Edits to a minibinder against a DUF7437 domain-containing protein

The target is a DUF7437 domain-containing protein from Halobacteria.

Target sequence: MAYAPPHTSSEAEEKREEFFTIHELLHRPELAVFYTDMLLNSPTTVGESVERVDLSSSAAHNYAKTLQQLGAAEQLDEKRNRAILWEATPVGGVWNGAEPIGPVMIAVYGAIELDEDIELFVERHGKAKLGSAIAQTVEYLRGNTSRRGAADALDVPAVEGIAITQALEKIVYLLKDRDPSIPASEFDVSLPDRALDEAPYMHE

Starting binder sequence: DIFQEWFEKGLPVDFNEFMKKLRPLYEEERKKRGKDFSFKDYVDEQAEKHLPEEQRELFKMQVTLEYEIFYN

The predicted pose of the binder on its target:
């Protein structure tokens, strides 16, 4: 469908709220990490999340309420071990030909401080090149390029390009089925379950 | 003008080509206005100048967000 200007209705307000939610997640790394953990492990209790990520219990409870206020998470009518279960909602997508933004981007931004390869890449090349690194990692997983080809496209030394694609591929693979900004396409590369359990930002 | 096409058609047509045209116009205006004139300031002004009120906030948010992520 061609992009039509939104009416002055709830549709326009919903889109603005979604952009605001994305903005908050991309600018608050700890919130992004908490959101990503909840999205990957839904349904989960806040207590279970505290066991997986390096946050205090009070910070985690505050972030859960923040996500609820943003519309990015909700409480379920179920409990586990007497604690309320939560479920995160994927945000983002692709619209009017713009560069896509979604859970992968949010997770990568949250992981900058958790993964040495991502942190070093951002330090040397900037956050804007990180978006390109994500795109190349998606193409690698689709079988359209090699890790070395990705490094060449990023115009970075081969060692750095291989390191960043290895760090990002786990995040992309974990979230590919939950990210509306990743086009539905068959991925050529499968990661073993053990490699997925070792996702960089989840095991720092 | 690139904004008139957006106004008249509400186009999803090619946001990346729109951004490629917009950035040089911003840089020209920044030279006149000084270093403190941000891309967001420029986008806010152009939206108010060229777009109907109902399109302004969504346009400003999308353009600013995409710029920060992919062009900053």
């Amino acid at each position: 469908m061609a992009y039509a200007p939104p009416h002055t209705s709830s549709e326009a307000e919903e889109k603005r709220e979604e952009f605001f939610t994305i903005h908050e997640l991309l600018h608050r790394p700890e919130l992004a990490v908490f959101y990503t953990d909840m999205l990957l492990n839904s349904p989960t209790t806040v207590g279970e999340s505290v066991e997986r990520v390096d946050l205090s219990s009070s910070a985690a409870h505050n972030y859960a309420k923040t996500l609820q206020q943003l519309g990015a998470a909700e409480q379920l009518d179920e409990k586990r071990n007497r604690a309320i279960l939560w479920e995160a909602t994927p945000v983002g997508g692709v619209w009017n030909g713009a560069e896509p933004i979604g859970p992968v981007m949010i997770a990568v931004y949250g992981a900058i401080e958790l993964d040495e390869d991502i942190e070093l890449f951002v330090e040397r090349h900037g956050k804007a090149k990180l978006g390109s690194a994500i795109a190349q990692t998606v193409e690698y997983l689709r079988g359209n390029t090699s890790r070395r080809g990705a490094a060449d496209a990023l115009d970075v030394p081969a060692v750095e390009g291989i390191a960043i694609t290895q760090a990002l591929e786990k995040i992309v693979y974990l979230l590919k089925d939950r990210d509306p900004s990743i086009p539905a396409s068959e991925f050529d590369v499968s990661l073993p379950d053990r490699a997925l359990d070792e996702a960089p930002y989840m095991h720092e | 003008d690139i904004f008139q096409e957006w106004f008249e058609k509400g186009l999803p047509v090619d946001f990346n080509e729109f951004m490629k045209k917009l950035r040089p116009l911003y840089e020209e205006e920044r030279k006149k206005r000084g270093k403190d004139f941000s891309f967001k300031d420029y986008v806010d002004e152009q939206a108010e100048k060229h777009l109907p009120e109902e399109q302004r906030e969504l346009f400003k948010m999308q353009v600013t967000l995409e710029y920060e992520i992919f062009y900053n």

All structures and outcomes here are computed predictions, judged at the binding interface, and none is measured.

Against the starting design, K9R + P12K likely loses on binding. Binder Lys9, in helix 1, only grazes target Tyr3, and Pro12, in the following loop, brushes target Asn96 and Gly97. The mutant has no reliable pose. Losing proline may loosen the loop, but such faint contacts explain little.

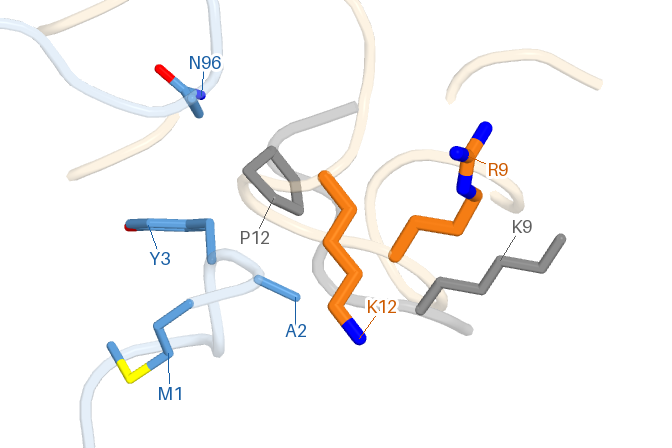
K9R + P12K laid onto the earlier pose near target Tyr3 and Asn96, with old side chains in gray, new ones in orange and target residues in blue. Dashes in these pictures mark polar contacts in a single prediction; a bond that most other predictions lack is treated as absent in the text.

K9N + L11E + V13S + L65V is predicted to bind more strongly than the starting design. In the binder's loop, Leu11 hardly reaches target Asn96, whereas Glu11 forms a salt bridge with target Lys15. Asn9 and Ser13 make only glancing contacts. In helix 4, the smaller Val65 keeps target Phe19 and His23 but gives up Ile22 and Ile101. The new charge pair is a plausible source of the gain, though no edit is isolated. All four carry forward into the best design so far.

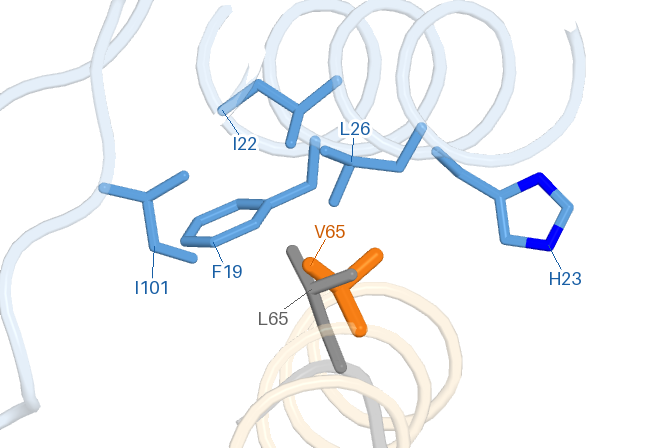
L65V beside target Phe19, Ile22, His23, Leu26 and Ile101.

M61L leaves the binder likely on par with the best design so far. In helix 4, Met61 lies against target Phe19 and Phe20, while Leu61 lies against Arg16 and Phe20. One hydrophobic side chain seems to stand in for the other, and the edit is not kept.

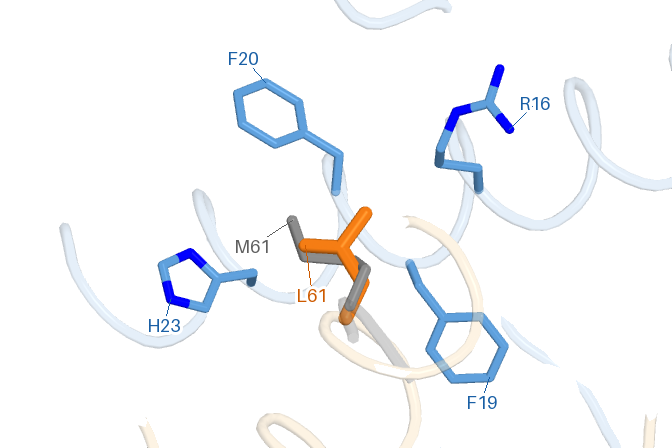
M61L among target Arg16, Phe19, Phe20 and His23.

E11R + E57F pushes predicted binding sharply downward. Arg11 puts a positive charge where the binder paired with target Lys15, and Phe57 removes an acid from helix 4 that rested against target Arg16. No dependable pose emerges. Either edit could spoil the match to this basic stretch of the target.

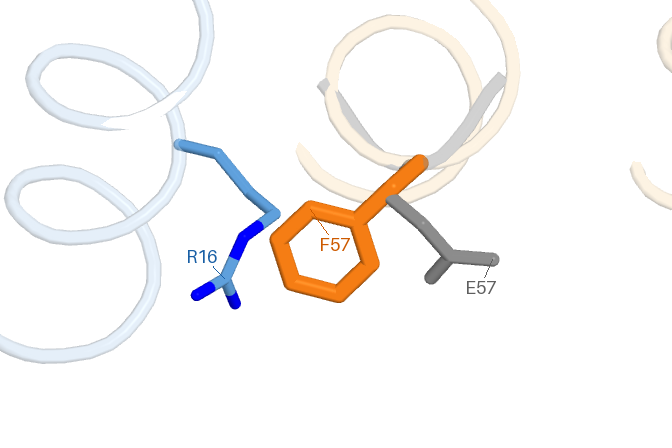
E57F laid onto the earlier pose beside target Arg16.

Carrying N9R + P12R + F15V + E54D, the binder is probably far weaker than the best design so far. Binder Pro12 and Phe15 had hydrogen-bonded through their backbones to target Asn96, with Phe15, in helix 2, also leaning on target Ala98. Binder Asn9 and Glu54 had little or no contact. The mutant cannot be placed with confidence, so disruption around Asn96 is only a guess.

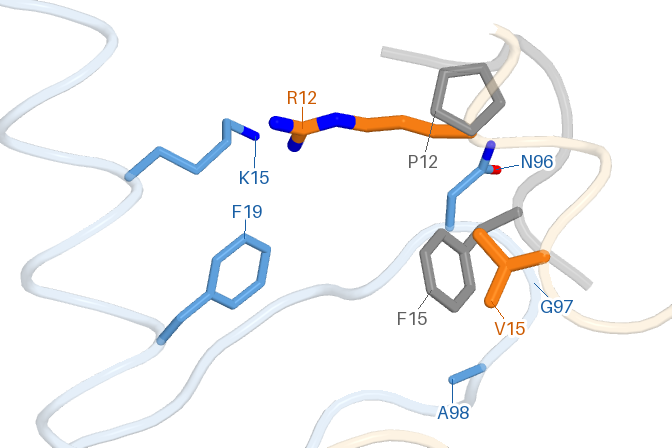
F15V and P12R near target Lys15, Phe19, Asn96, Gly97 and Ala98.

In a word, the prediction for L58R + E68I is worse, and by a wide margin. Both edits fall in helix 4. Leu58 had nestled against target Ala12, Lys15 and Arg16, where arginine could be repelled. Ile68 cannot make the hydrogen bond that Glu68 made to target His27. The pose is uncertain, and either edit may be responsible.

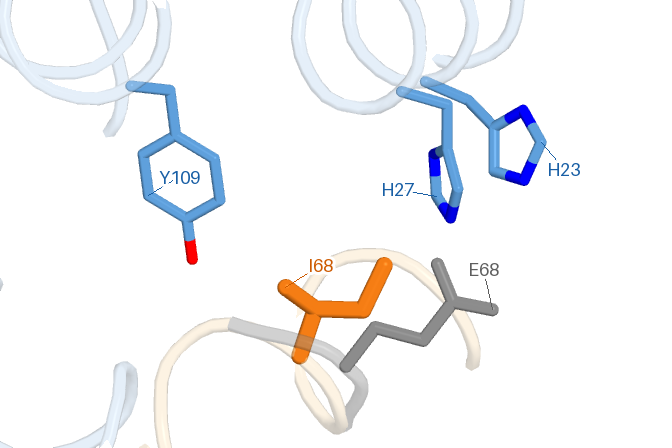
E68I laid onto the earlier pose near target His23, His27 and Tyr109.

Against the best design so far, N16K + M61L + Q62F + I69V likely loses on binding. Binder Lys16 gains a salt bridge with target Glu99 but drops Asn16's hydrogen bond to the Gly97 backbone. Phe62 extends Gln62's contact with target Phe19 to Trp95 and Ala98. Meanwhile, Val69 gives up target Leu26 and Ile101 while gaining Tyr109, and binder Leu61 and Val65 both leave target Phe19. The lost hydrophobic packing may outweigh the additions.

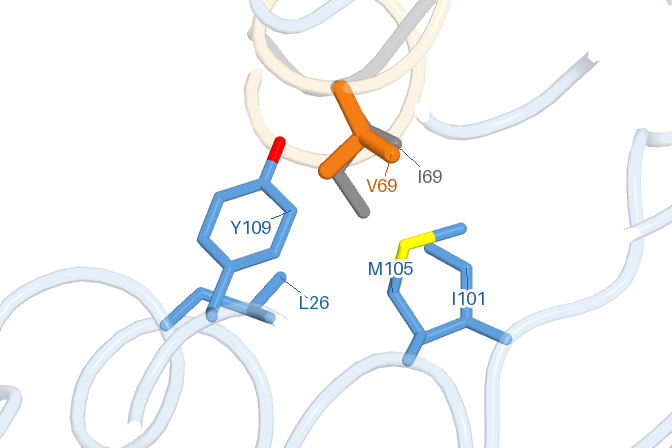
I69V among target Leu26, Ile101, Met105 and Tyr109.

E68Q is expected to bind far more weakly than the best design so far. Binder Glu68 had hydrogen-bonded to target His27, and the mutant has no trustworthy pose. Glutamine is similar in size and can still hydrogen-bond, which suggests that the negative charge matters here.

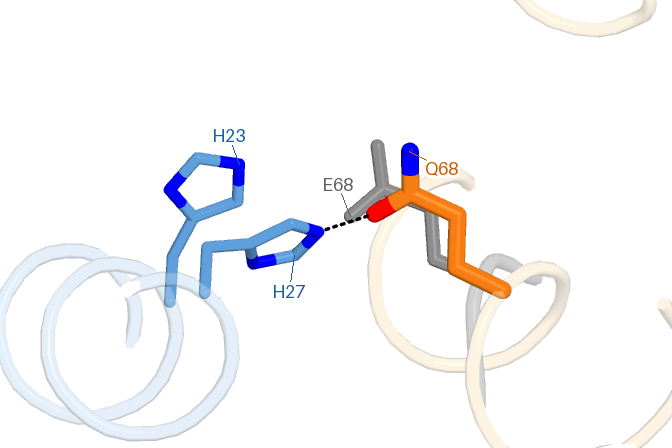
E68Q beside target His23 and His27.

I69T likely makes a poorer binder than the best design so far. Binder Ile69 sits against target Leu26, Ile101 and Met105, a hydrophobic patch that would offer little to threonine's hydroxyl. The new pose is doubtful, but the result fits a need for nonpolar bulk, as does the earlier loss that included Val69.

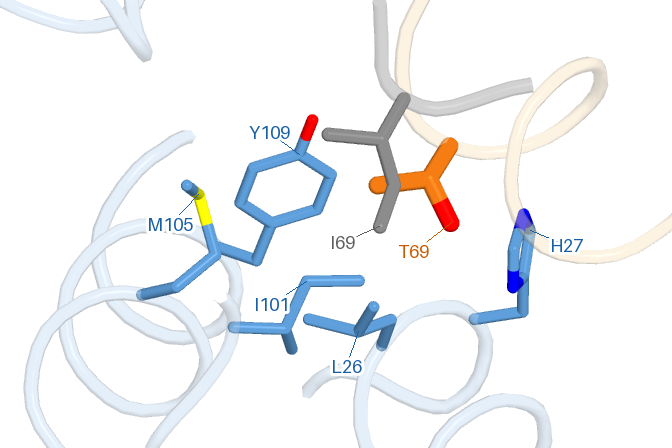
I69T near target Leu26, His27, Ile101, Met105 and Tyr109.

F15Y + E66L pushes predicted binding downward. Binder Phe15 had lain against target Ala98 with a backbone bond to Asn96, while Glu66, in helix 4, only skimmed target Phe19, Trp95 and nearby residues. Tyrosine's extra hydroxyl may fit poorly, but the pose is unreliable and the two effects cannot be separated.

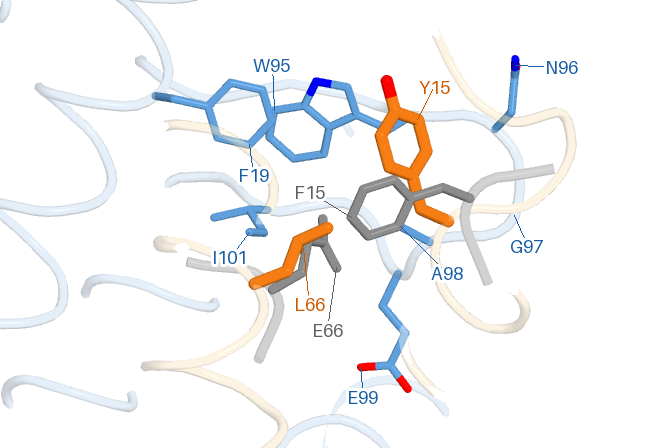
F15Y + E66L near target Phe19, Trp95, Asn96, Ala98, Glu99 and Ile101.

Carrying E66Y, the binder is probably stronger than the best design so far. Tyr66 replaces the glutamate's faint contacts with packing against target Trp95. Binder Phe15 and Val65 now meet that tryptophan too, and Gln62 bonds to it through a backbone hydrogen bond, while Phe70 leaves target Glu99 and Ile101. The new ring appears to organize a hydrophobic cluster around Trp95. The edit is kept.

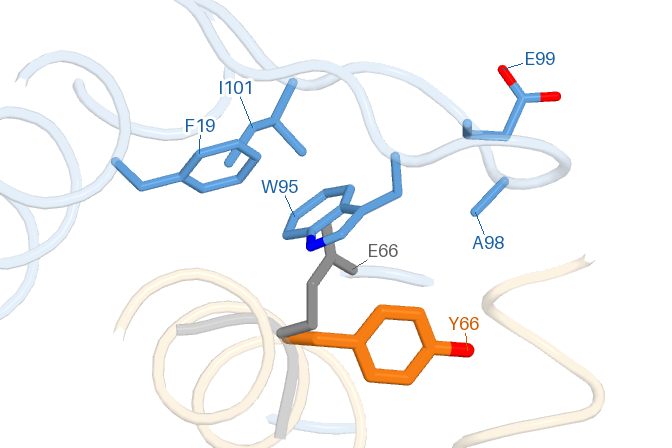
E66Y near target Phe19, Trp95, Ala98, Glu99 and Ile101.

The predicted verdict on E11L is much worse. It removes the binder's salt bridge to target Lys15, and no convincing pose remains. The starting design did dock with Leu11, so leucine is not impossible here, but the present interface seems to rely on the acid.

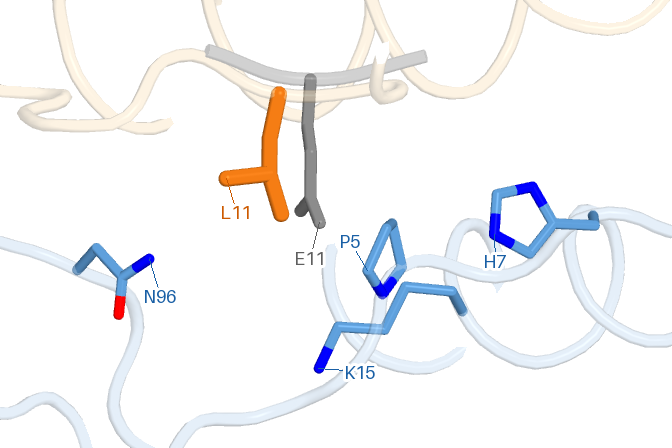
E11L near target Pro5, His7, Lys15 and Asn96.

Against the best design so far, N9R likely ties on binding. Binder Asn9 has no steady partner at this stage, and Arg9 merely brushes target Tyr3, Pro5 and Asn96. This hints that the earlier losses involving Arg9 came from the accompanying edits, which both times replaced Pro12. Asn9 stays.

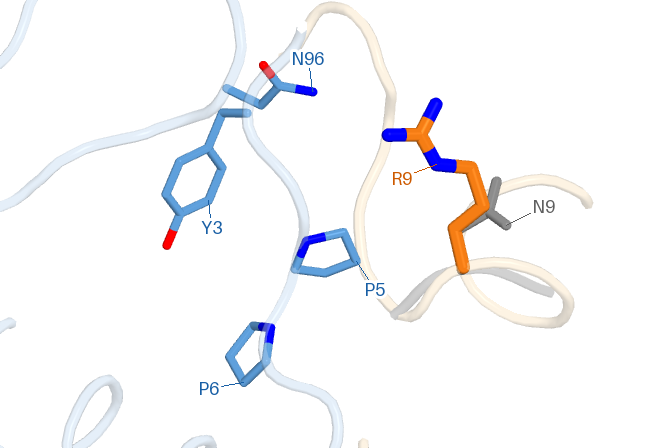
N9R near target Tyr3, Pro5, Pro6 and Asn96.

F70Q is predicted to bind more strongly than the best design so far. Near the end of helix 4, Phe70 had rested on target Trp95, whereas Gln70 only grazes target Ala128. Binder Ile69 now meets Trp95 and leaves target Leu26. Removing the ring may let the helix settle better around the tryptophan, though the contacts do not establish this. The edit carries forward.

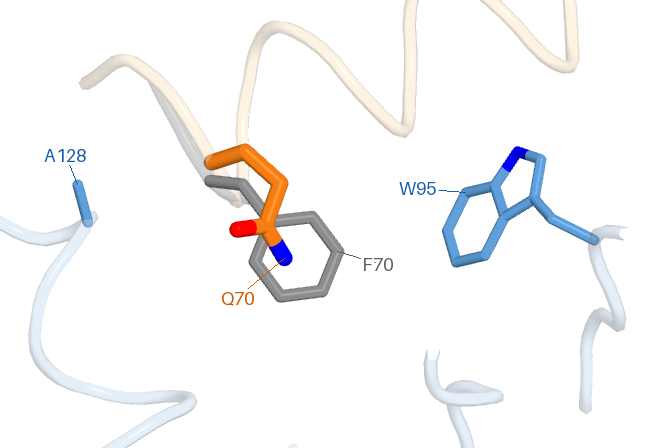
F70Q near target Trp95 and Ala128.

L58E likely makes a far poorer binder than the best design so far. An acid might seem suited to target Lys15 and Arg16, yet the mutant has no credible pose. Binder Leu58 probably covers the nonpolar stems of those side chains along with target Ala12, a role that would suit neither glutamate nor the arginine tried earlier.

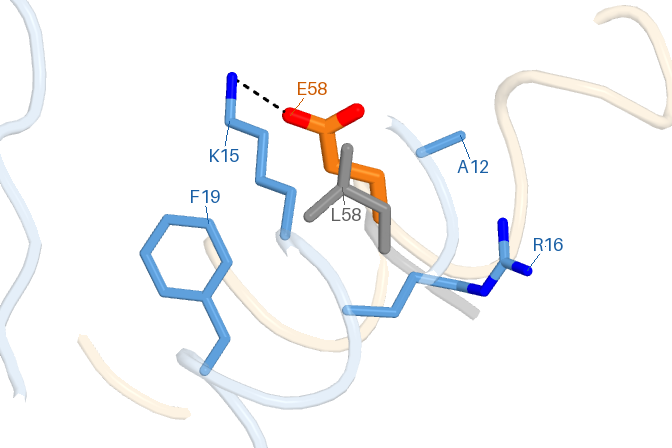
L58E among target Ala12, Lys15, Arg16 and Phe19.

E11F + Q70F drives predicted binding steeply downward. Phe11 can make neither Glu11's salt bridge to target Lys15 nor its hydrogen bond to target Asn96, and Phe70 restores a ring whose removal helped. The pose is uncertain, and both edits run against the single-edit results at these binder positions.

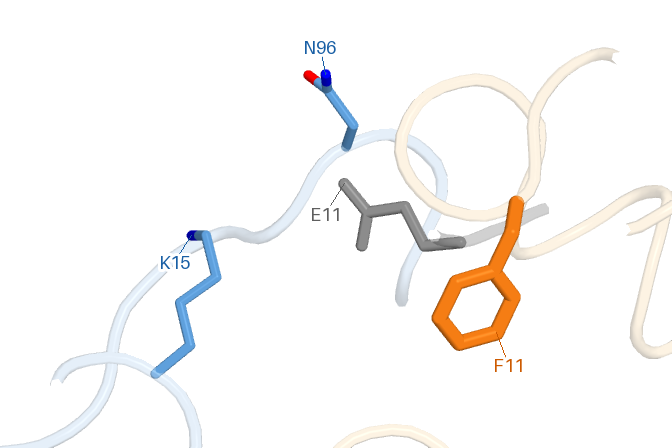
E11F beside target Lys15 and Asn96.

Carrying K40E + M61L, the binder is probably stronger than the best design so far. Position 40, in helix 3, has no steady target contact before or after. Leu61 keeps the methionine's contacts with target Phe19, Phe20 and His23 and adds Arg16. Binder Asn9 and Glu11 gain backbone-mediated hydrogen bonds to target His7 and Asn96, and Glu68 trades its hydrogen bond to target His27 for one to Tyr109. M61L alone tied in an earlier background, so the credit cannot be assigned. Both edits are kept.

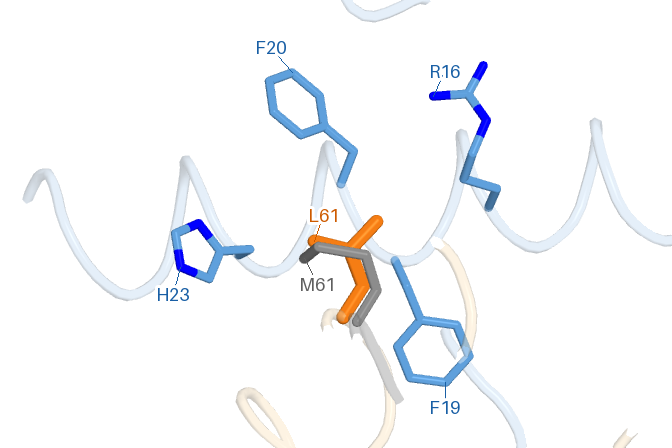
M61L against target Arg16, Phe19, Phe20 and His23.

G10V + F15L + T64S + E68T comes out much worse in the prediction. In the binder's loop, Val10 touches target Pro6 in place of Gly10's backbone bond to His7. Leu15 keeps its backbone bond to target Asn96 but moves from Trp95 to Ala98. Ser64 and Thr68 hydrogen-bond to target His23 and His27, yet Glu68's salt bridge to target Lys127 and its contacts with Tyr109 disappear. The new bonds apparently cannot repay the losses, consistent with the cost of removing that acid alone.

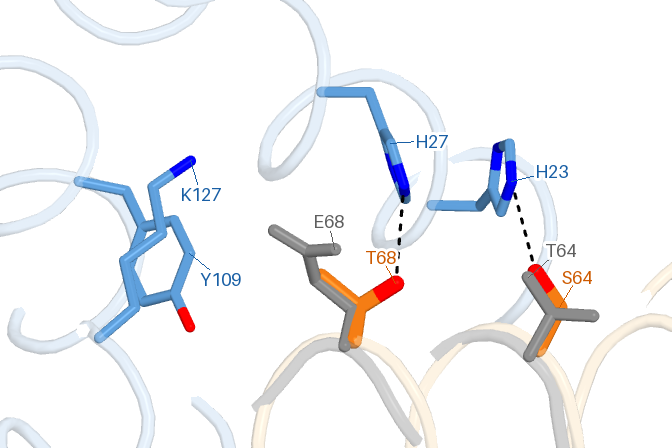
E68T and T64S near target His23, His27, Tyr109 and Lys127.

The best design overall carries K9N + L11E + V13S + K40E + M61L + L65V + E66Y + F70Q. It has a confidently modelled interface and is predicted to bind far better than the start.

Final binder sequence: DIFQEWFENGEPSDFNEFMKKLRPLYEEERKKRGKDFSFEDYVDEQAEKHLPEEQRELFKLQVTVYYEIQYN

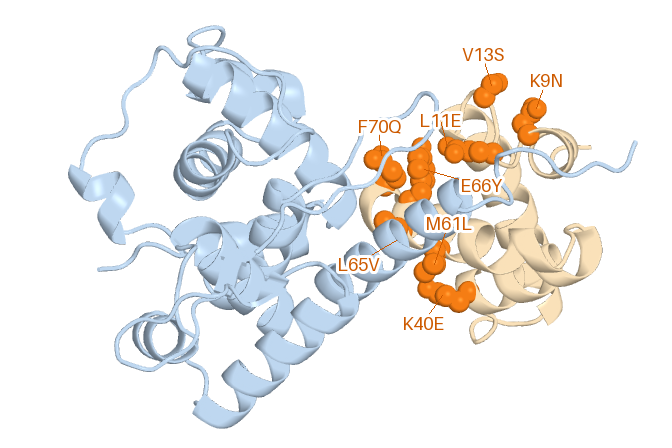
The whole final complex, with the target in pale blue, the binder in pale orange and side chains that differ from the start as orange spheres.

The predictions favor a largely hydrophobic face on binder helix 4. Leu58 covers target Lys15 and Arg16, Leu61 and Val65 cover Phe19 and His23, and Ile69 reaches Ile101 and Tyr109. Target Trp95 is a focal point, met by binder Phe15, Gln62, Val65, Tyr66 and Ile69. An aromatic tyrosine is favored at 66, while polar glutamine does better than phenylalanine at 70.

Around that face, the predictions favor two binder acids, Glu11 for target Lys15 and Glu68 for target Lys127. Binder residues 9 to 16 add backbone-mediated hydrogen bonds to target His7, Asn96 and Gly97. Keeping Gly10, Pro12, Phe15 and Asn16 is the cautious choice, though they were only changed alongside other edits, and position 9 appears tolerant. The models argue most clearly against removing either acid, putting a charge at 58, or making 69 smaller and polar.